Client: The target is a TIGR03792 family protein from Actinomycetota: MSQVIEMLRFDVARDDRKQWLDVERRVWTGFLRTVPGFLRKETWIDDDDPDAVTVVIWWESLAHWRAVTAEQCAAVDQEMGEWFRPCTMRSWRVERAD

The starting binder is: DIKEIIKELAEAGLSSEEFMEAIREIFEESGLSGETFIELAKEALAEADLSEEELLKLVSRAVYFYQRDNGLGEALLEANQ

Here is the predicted structure of the unmutated complex.
Amino acid sequence: MSQVIEMLRFDVARDDRKQWLDVERRVWTGFLRTVPGFLRKETWIDDDDPDAVTVVIWWESLAHWRAVTAEQCAAVDQEMGEWFRPCTMRSWRVERAD
Amino acid sequence: DIKEIIKELAEAGLSSEEFMEAIREIFEESGLSGETFIELAKEALAEADLSEEELLKLVSRAVYFYQRDNGLGEALLEANQ
């Protein structure tokens, strides 16, 4: 089974960025580390777009990613509380890793 | 008008599951990007004079799950077999 990647883009005002990153790591990465098939997460900053934060997540397979339920996501979103931000998402299948 | 439809759904008193399903259908039919759709939803929810934060979480998740289920083409077809 091929690994898959979800790439999320968040609009996070520059003045909120440090706090958002800290909360997001504690809440979302804390959850993801318990999830079967979670492989790696990176958080990217675009120096030319200070209000953009990109989060990239590698999953062992599509099935592992799809096993994360709406109920689990809702609980983590609630834990984010006031720091929740909507995002856009794209996904990729890893064709080759060298 | 997609904004008016979202506003009507927000005012309809739907359960969270019903709301997310209706949003998913509207998003699918709209052909809009997730970014554009979520911006319209933010505007509609503000006009509805309802808790914007909770409903926006539901909209964001409905869009996310639609994109997860439909974003990888052939891989999704195999998962559905």
């Amino acid at each position: 089974m091929s690994q898959v990647i979800e790439m999320l883009r968040f609009d996070v005002a520059r003045d909120d960025r440090k706090q958002w990153l800290d909360v997001e790591r504690r809440v979302w990465t804390g959850f993801l580390r318990t999830v079967p098939g979670f492989l790696r997460k990176e958080t990217w900053i675009d120096d030319d777009d200070p209000d953009a934060v990109t989060v990239v997540i590698w999953w062992e397979s599509l099935a592992h990613w799809r096993a994360v339920t709406a109920e689990q996501c809702a609980a983590v979103d609630q834990e984010m509380g006031e720091w929740f931000r909507p995002c856009t998402m794209r996904s990729w299948r890893v064709e080759r890793a060298d | 008008d997609i904004k008016e439809i979202i506003k009507e759904l927000a005012e309809a008193g739907l359960s969270s599951e019903e709301f997310m399903e209706a949003i998913r259908e509207i998003f699918e039919e709209s052909g809009l990007s997730g970014e554009t759709f979520i911006e319209l939803a933010k505007e509609a929810l503000a006009e509805a004079d309802l808790s914007e934060e909770e409903l926006l979480k539901l909209v964001s998740r409905a869009v996310y799950f639609y994109q997860r289920d439909n974003g990888l083409g052939e891989a999704l077809l195999e998962a559905n077999q």

Consultant: All structures and binding effects here are computed estimates that experiments would have to confirm.

Client: Is the binder's p.Arg68Leu variant predicted to bind more weakly than the starting design, or more strongly?

Consultant: Far more weakly, most likely. Binder Arg68, in helix 4, hydrogen-bonds to the backbone of target Trp65 and Val68 and lies against Trp65 and Arg66. Leucine's side chain cannot donate those bonds, which may be why no reliable bound arrangement emerges.

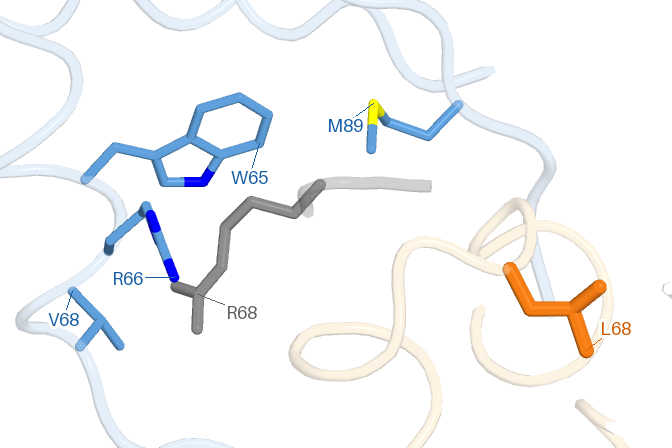
p.Arg68Leu overlaid on the earlier pose, with the old side chain gray, the new one orange, and target Trp65, Arg66 and Val68 blue. Dashes in these pictures mark polar contacts in a single prediction; the text follows the consensus of the predictions, so the two can differ.

Client: Would p.Tyr64Gln disrupt binding?

Consultant: Yes, binding is predicted to weaken. Binder Tyr64 nestles among target Glu6, Leu8, Trp65 and Met89, hydrogen-bonding to Glu6 and Trp65. Glutamine only grazes target Cys87 and Met89. New contacts elsewhere, including a hydrogen bond from binder Gln67 to the target's Met89 backbone, apparently cannot replace the ring.

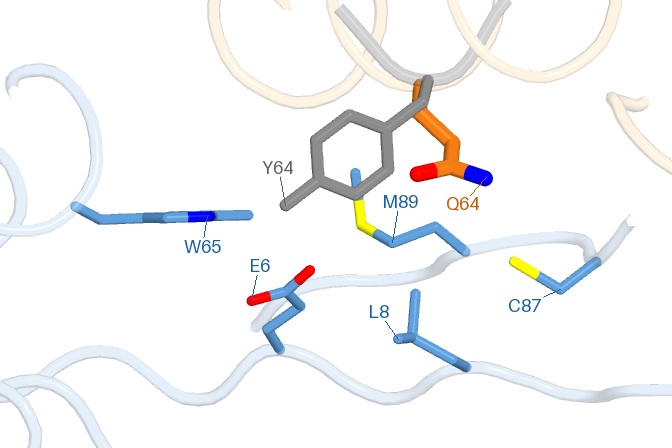
p.Tyr64Gln beside target Glu6, Leu8, Trp65, Cys87 and Met89.

Client: Would p.Ser60Asp, p.Gln67Leu and p.Arg68Tyr together hurt how the binder sticks?

Consultant: Yes, they're predicted to hurt badly. Originally, binder Ser60 rests on target Pro86, binder Gln67 brushes target Met89, and binder Arg68 grips the target backbone. The variant has no dependable placement, and the three effects cannot be separated here.

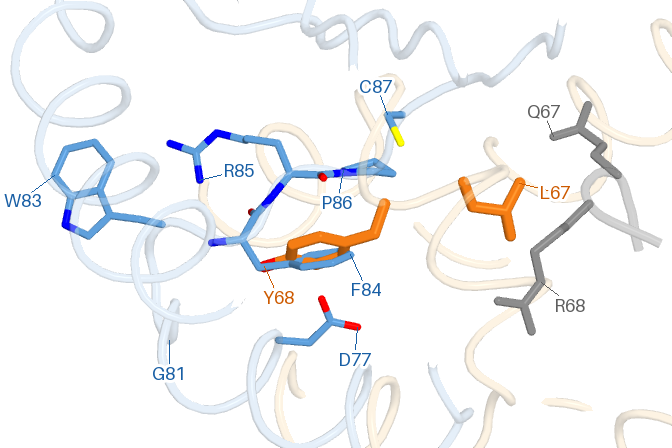
p.Arg68Tyr and p.Gln67Leu overlaid on the earlier pose, with target Phe84, Pro86 and Cys87.

Client: Is the binder worse after p.Arg68Tyr alone?

Consultant: Yes, its predicted binding is far worse, again without a convincing complex. This mutation alone could account for the previous result. An aromatic ring seems no better than leucine at replacing arginine's hydrogen bonds.

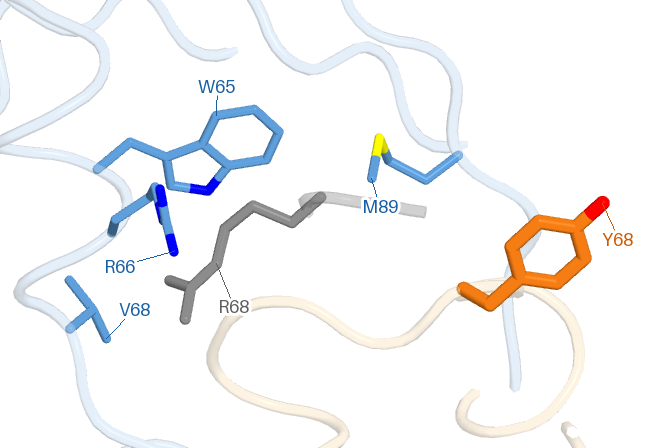
p.Arg68Tyr overlaid on the earlier pose, near target Trp65, Arg66 and Val68.

Client: Would a design with p.Tyr64Ile, p.Leu72Met and p.Glu74Leu be expected to bind more weakly or more strongly?

Consultant: Much more weakly, most likely. Binder Ile64 meets target Cys87 and Met89 but loses both tyrosine hydrogen bonds. Binder Met72 keeps target Val4 and Ser91, trading Trp92 for Leu62 and Trp65. Binder position 74 has no lasting contact either way. Losing the tyrosine is a plausible cause, though it isn't isolated.

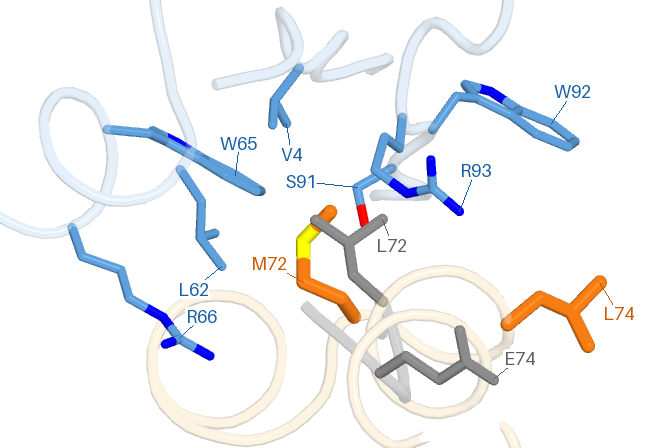
p.Leu72Met and p.Glu74Leu with target Val4, Leu62, Trp65, Ser91 and Trp92.

Client: Would p.Glu35Gln, p.Arg68Asp and p.Ala75Trp disrupt binding?

Consultant: Yes, severely, and the prediction cannot place the binder reliably. Beforehand, binder Glu35 leans on target Thr88 and binder Ala75 skims target Arg93. Aspartate at binder position 68 is short and cannot donate hydrogen bonds to backbone carbonyls, a likely contributor.

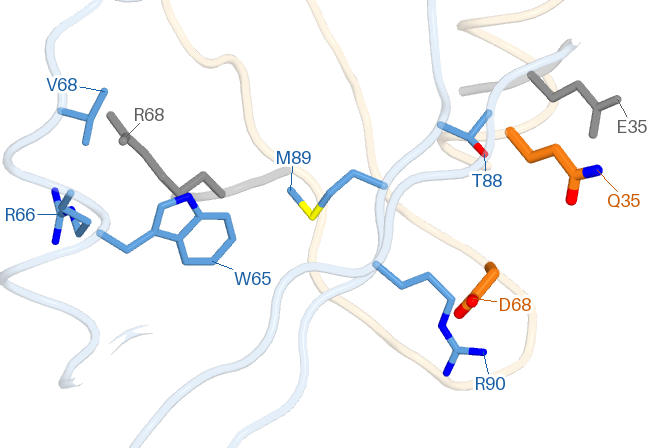
p.Arg68Asp and p.Glu35Gln overlaid on the earlier pose, with target Trp65, Arg66 and Thr88.

Client: Would p.Lys57Ser, p.Arg61Leu and p.Arg68Leu hurt the binder's hold?

Consultant: Yes, they're predicted to hurt greatly, leaving no trustworthy pose. They remove binder Lys57, which lies on target Phe84, and binder Arg61, which salt-bridges target Asp77. Since p.Arg68Leu is so damaging alone, this says little about the other two.

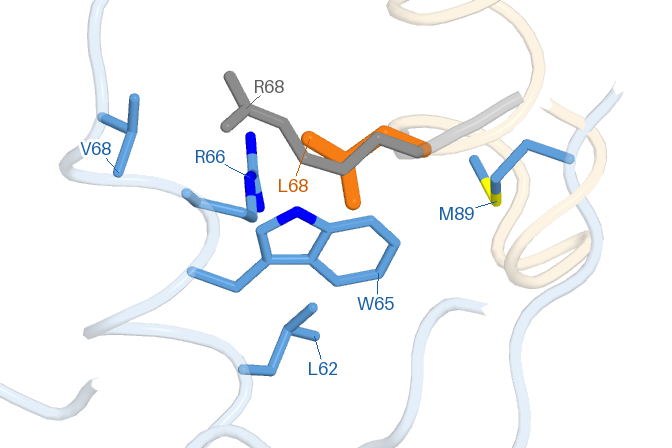
p.Arg68Leu overlaid on the earlier pose, near target Leu62, Trp65, Arg66 and Val68.

Client: Is the binder worse after p.Glu35His, p.Gln67Met and p.Leu76Trp?

Consultant: Yes, it is expected to bind far worse, with no credible complex. Binder Glu35 contacts target Thr88, while binder Gln67 and Leu76 only brush target Met89 and Leu62, respectively. These modest contacts don't explain so large a loss.

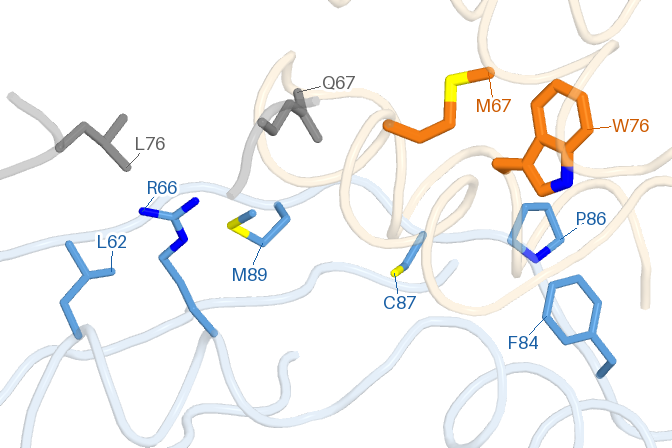
p.Leu76Trp and p.Gln67Met overlaid on the earlier pose, with target Leu62, Arg66 and Met89.

Client: Would p.Arg61Ala, p.Arg68Leu and p.Ala75Gly make predicted binding weaker or stronger?

Consultant: Far weaker, most likely, and the binder shifts. Binder Ala61 loses target Trp28, Cys73 and Asp77, and binder Gly75 merely skims target Arg90 through Trp92. Binder Leu68 still lies against target Trp65 and Arg66, with a backbone hydrogen bond to the latter, but arginine's side-chain bonds are gone.

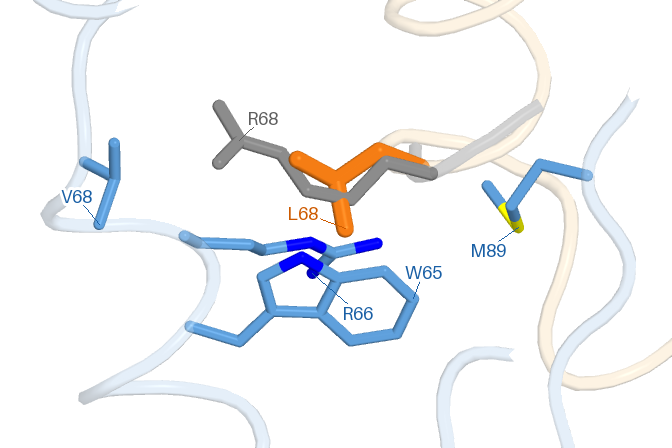
p.Arg68Leu beside target Trp65, Arg66, Val68 and Met89.

Client: Would p.Glu35Gln, p.Leu56Arg and p.Tyr64Phe disrupt binding?

Consultant: Yes, modelled binding weakens. Binder Phe64 keeps the ring's packing but lacks its hydrogen bonds. Binder Gln35 releases target Thr88, binder Arg56 settles on target Pro86, and a shifted pose puts binder Glu17 near the like-charged target Asp77. The tyrosine hydroxyl may matter, but so might that repulsion.

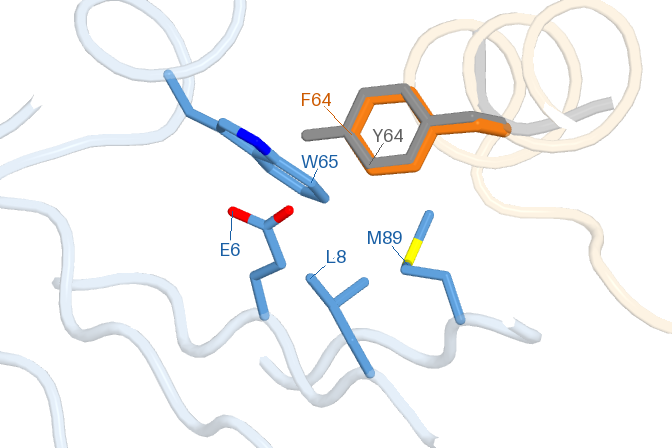
p.Tyr64Phe among target Glu6, Leu8, Trp65 and Met89.

Client: Would p.Glu35Arg, p.Gln67His and p.Arg68Ala hurt how it sticks?

Consultant: Yes, they're predicted to hurt badly, and no clear binding mode remains. The binder residues touching target Thr88 and Met89 both change, and alanine offers neither the reach nor the hydrogen bonds of binder Arg68, the likeliest explanation.

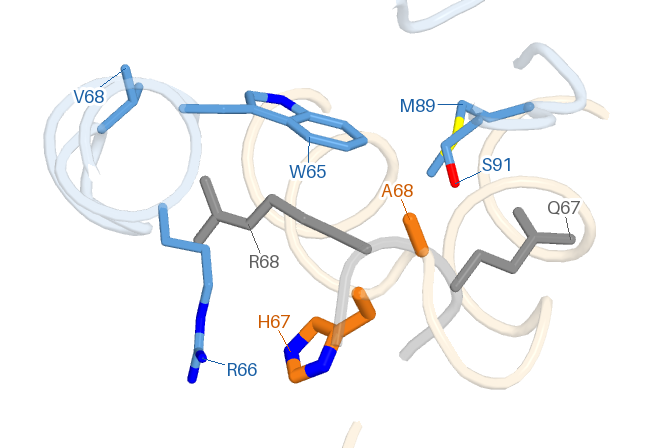
p.Arg68Ala and p.Gln67His overlaid on the earlier pose, with target Trp65, Val68 and Met89.

Client: Is the binder worse after p.Ser60Arg?

Consultant: No, it is predicted to bind about the same. Like serine, arginine rests on target Pro86, and its charge finds no partner. The starting design remains the running best.

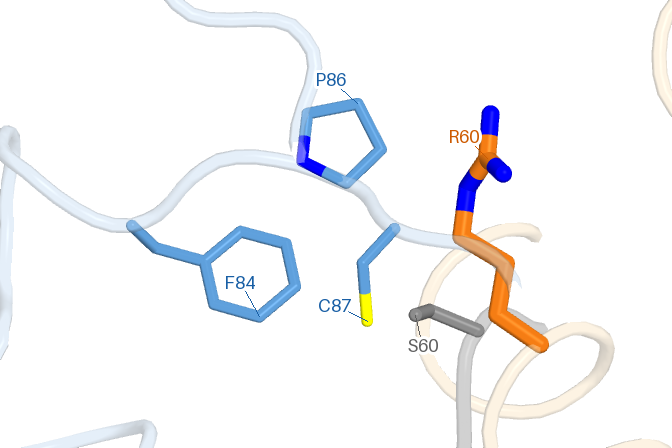
p.Ser60Arg near target Phe84, Pro86 and Cys87.

Client: Is the p.Glu53Leu variant expected to bind more weakly than the running best, or more strongly?

Consultant: More strongly, most likely. Binder Glu53 has no steady partner, whereas leucine lies against target Phe84, and binder Leu56 now sits more firmly on target Pro86. A nonpolar side chain probably suits this hydrophobic loop patch better. This becomes the running best.

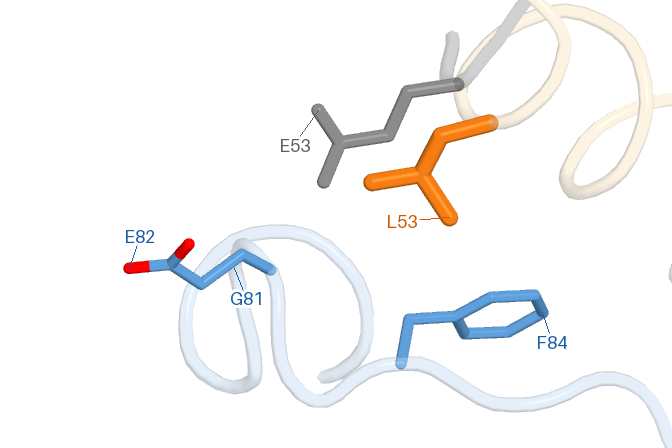
p.Glu53Leu near target Gly81, Glu82 and Phe84.

Client: Would adding p.Ile38Leu, p.Ser60Asn and p.Arg61Leu disrupt binding?

Consultant: No, predicted binding improves, and all three carry forward. Binder Asn60 keeps target Pro86, adds Phe84 and hydrogen-bonds to the Cys87 backbone, a natural partner for an amide. Binder Leu61 gives up the salt bridge to target Asp77 and covers Cys73 and Ala74, while binder Leu38 stays peripheral.

Elsewhere, binder Glu54 gains a hydrogen bond to target Gln78, and binder Lys57 and Phe65 reach target Asp77 and Thr69, though binder Leu72 loses some packing. No single mutation can take the credit.

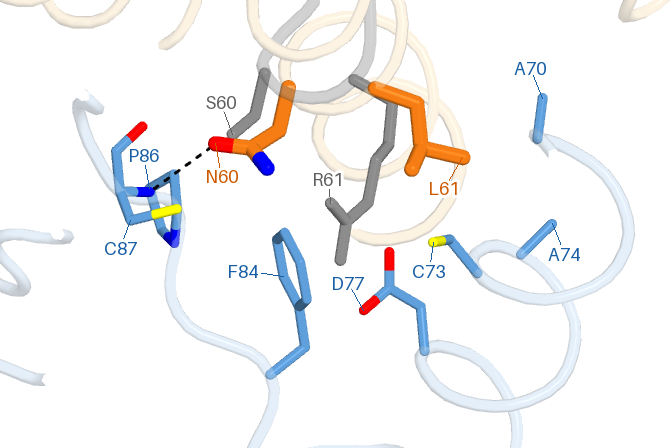
p.Arg61Leu and p.Ser60Asn with target Cys73, Ala74, Asp77, Phe84, Pro86 and Cys87.

Client: Would p.Gly34Leu, p.Leu56Lys and p.Asn60Lys hurt its hold?

Consultant: Yes, they're predicted to hurt greatly. Both new lysines lose target Pro86, and binder Lys60 trades the bond to target Cys87 for a salt bridge with Asp77. Binder Leu34 makes no lasting contact, and binder Glu35, Glu54 and Lys57 each lose one. Poorer packing on the loop may outweigh the new bridge.

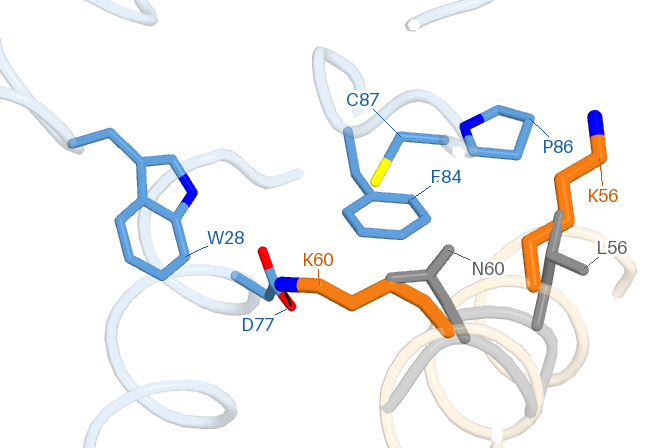
p.Asn60Lys and p.Leu56Lys with target Asp77, Phe84, Pro86 and Cys87.

Client: Is the binder worse than the running best after p.Ile26Glu, p.Gly34Ala and p.Asp49Gly?

Consultant: No, it is predicted to bind better, so all three are kept. The contacts don't explain it: binder position 34 still just grazes target Thr88, and the other two make no steady contact. Alanine in a helix and glycine in a loop might favor the binder's fold, but that is conjecture.

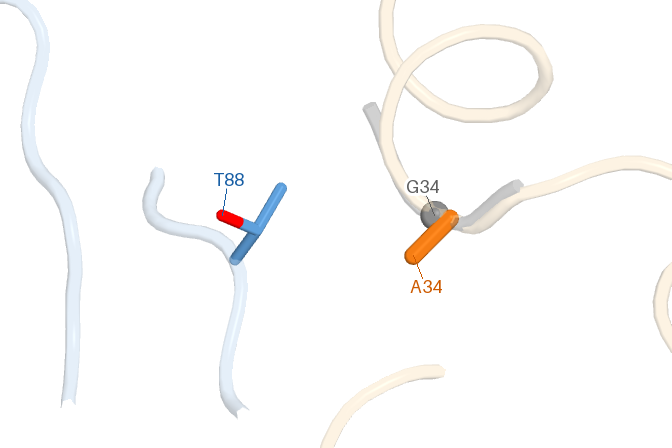
p.Gly34Ala beside target Thr88.

Client: Would p.Leu77Ala make modelled binding weaker or stronger?

Consultant: Probably neither; the predictions are roughly equal. This position in binder helix 5 has no stable target contact with either side chain. The running best stands.

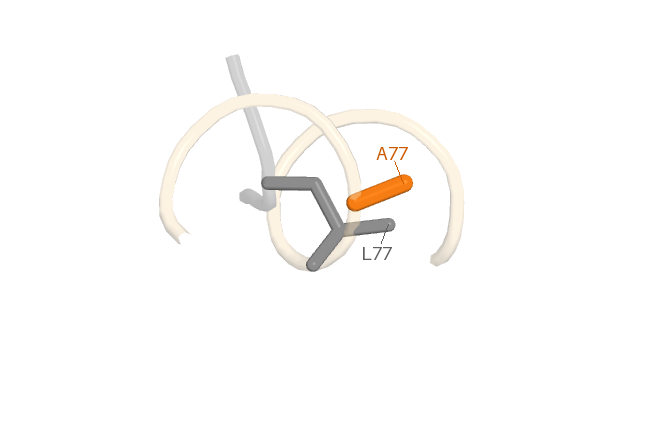
p.Leu77Ala, with no target residue close enough to draw.

Client: Would p.Lys42Met disrupt binding?

Consultant: No, modelled binding looks undisturbed. Lysine and methionine both only skim target Pro86, so the charge seems unimportant there. The mutation isn't kept.

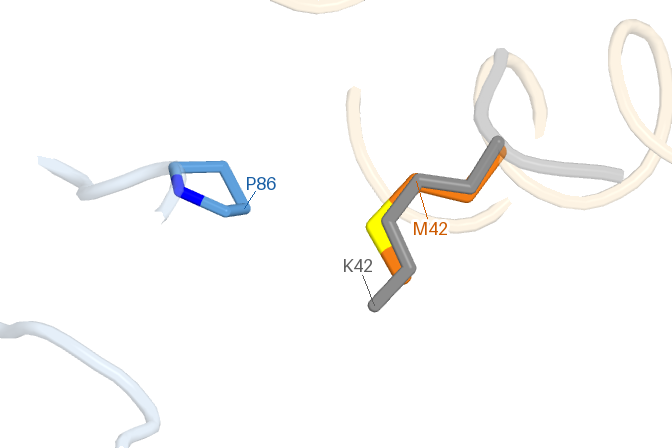
p.Lys42Met near target Pro86.

Client: Would p.Leu72Asp hurt how the binder sticks?

Consultant: No, no real effect is predicted. In the running best, binder Leu72 lies against target Val4, Ser91 and Trp92, whereas aspartate only brushes Ser91. That packing appears dispensable, though leucine stays.

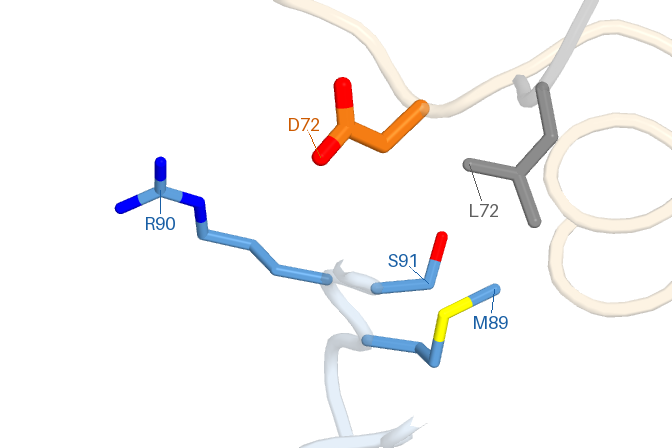
p.Leu72Asp with the old binder overlaid on the new pose, near target Met89, Arg90 and Ser91.

Client: Which design is best overall?

Consultant: The one combining p.Ile26Glu, p.Gly34Ala, p.Ile38Leu, p.Asp49Gly, p.Glu53Leu, p.Ser60Asn and p.Arg61Leu. It is predicted to bind far better than the start, with a confidently modelled interface.

Its sequence is: DIKEIIKELAEAGLSSEEFMEAIREEFEESGLSAETFLELAKEALAEAGLSELELLKLVNLAVYFYQRDNGLGEALLEANQ

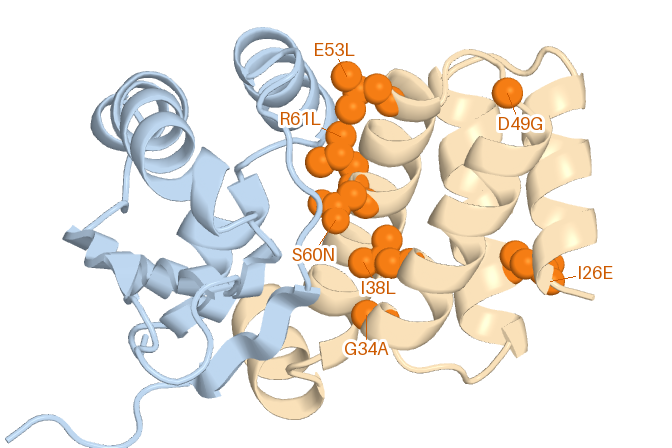
The final complex, with the target pale blue, the binder pale orange, and side chains that differ from the start as orange spheres.

Client: What does this target want from a binder?

Consultant: The predictions favor an interface carried by binder helix 4. Its anchors are Arg68, donating hydrogen bonds to the target backbone around Trp65 and Val68, and Tyr64, whose ring and hydroxyl engage target Glu6 and Trp65.

They also favor nonpolar binder residues at 53 and 56 against target Phe84 and Pro86, with leucine at 53 the only gain shown in isolation. Binder Asn60, bonding to the target's Cys87 backbone, and binder Leu61, covering target Cys73 and Ala74, are favored as part of a group. In the final model, binder Phe65 adds packing on target Ala70 and Cys73, binder Asp69 pairs with target Arg66, and binder Glu74 and Glu78 pair with target Arg93, though none is tested alone.

The predictions argue against replacing binder Arg68 or Tyr64 and, more tentatively, against placing lysines at both 56 and 60. Binder positions 42, 72 and 77 look tolerant of the substitutions tried.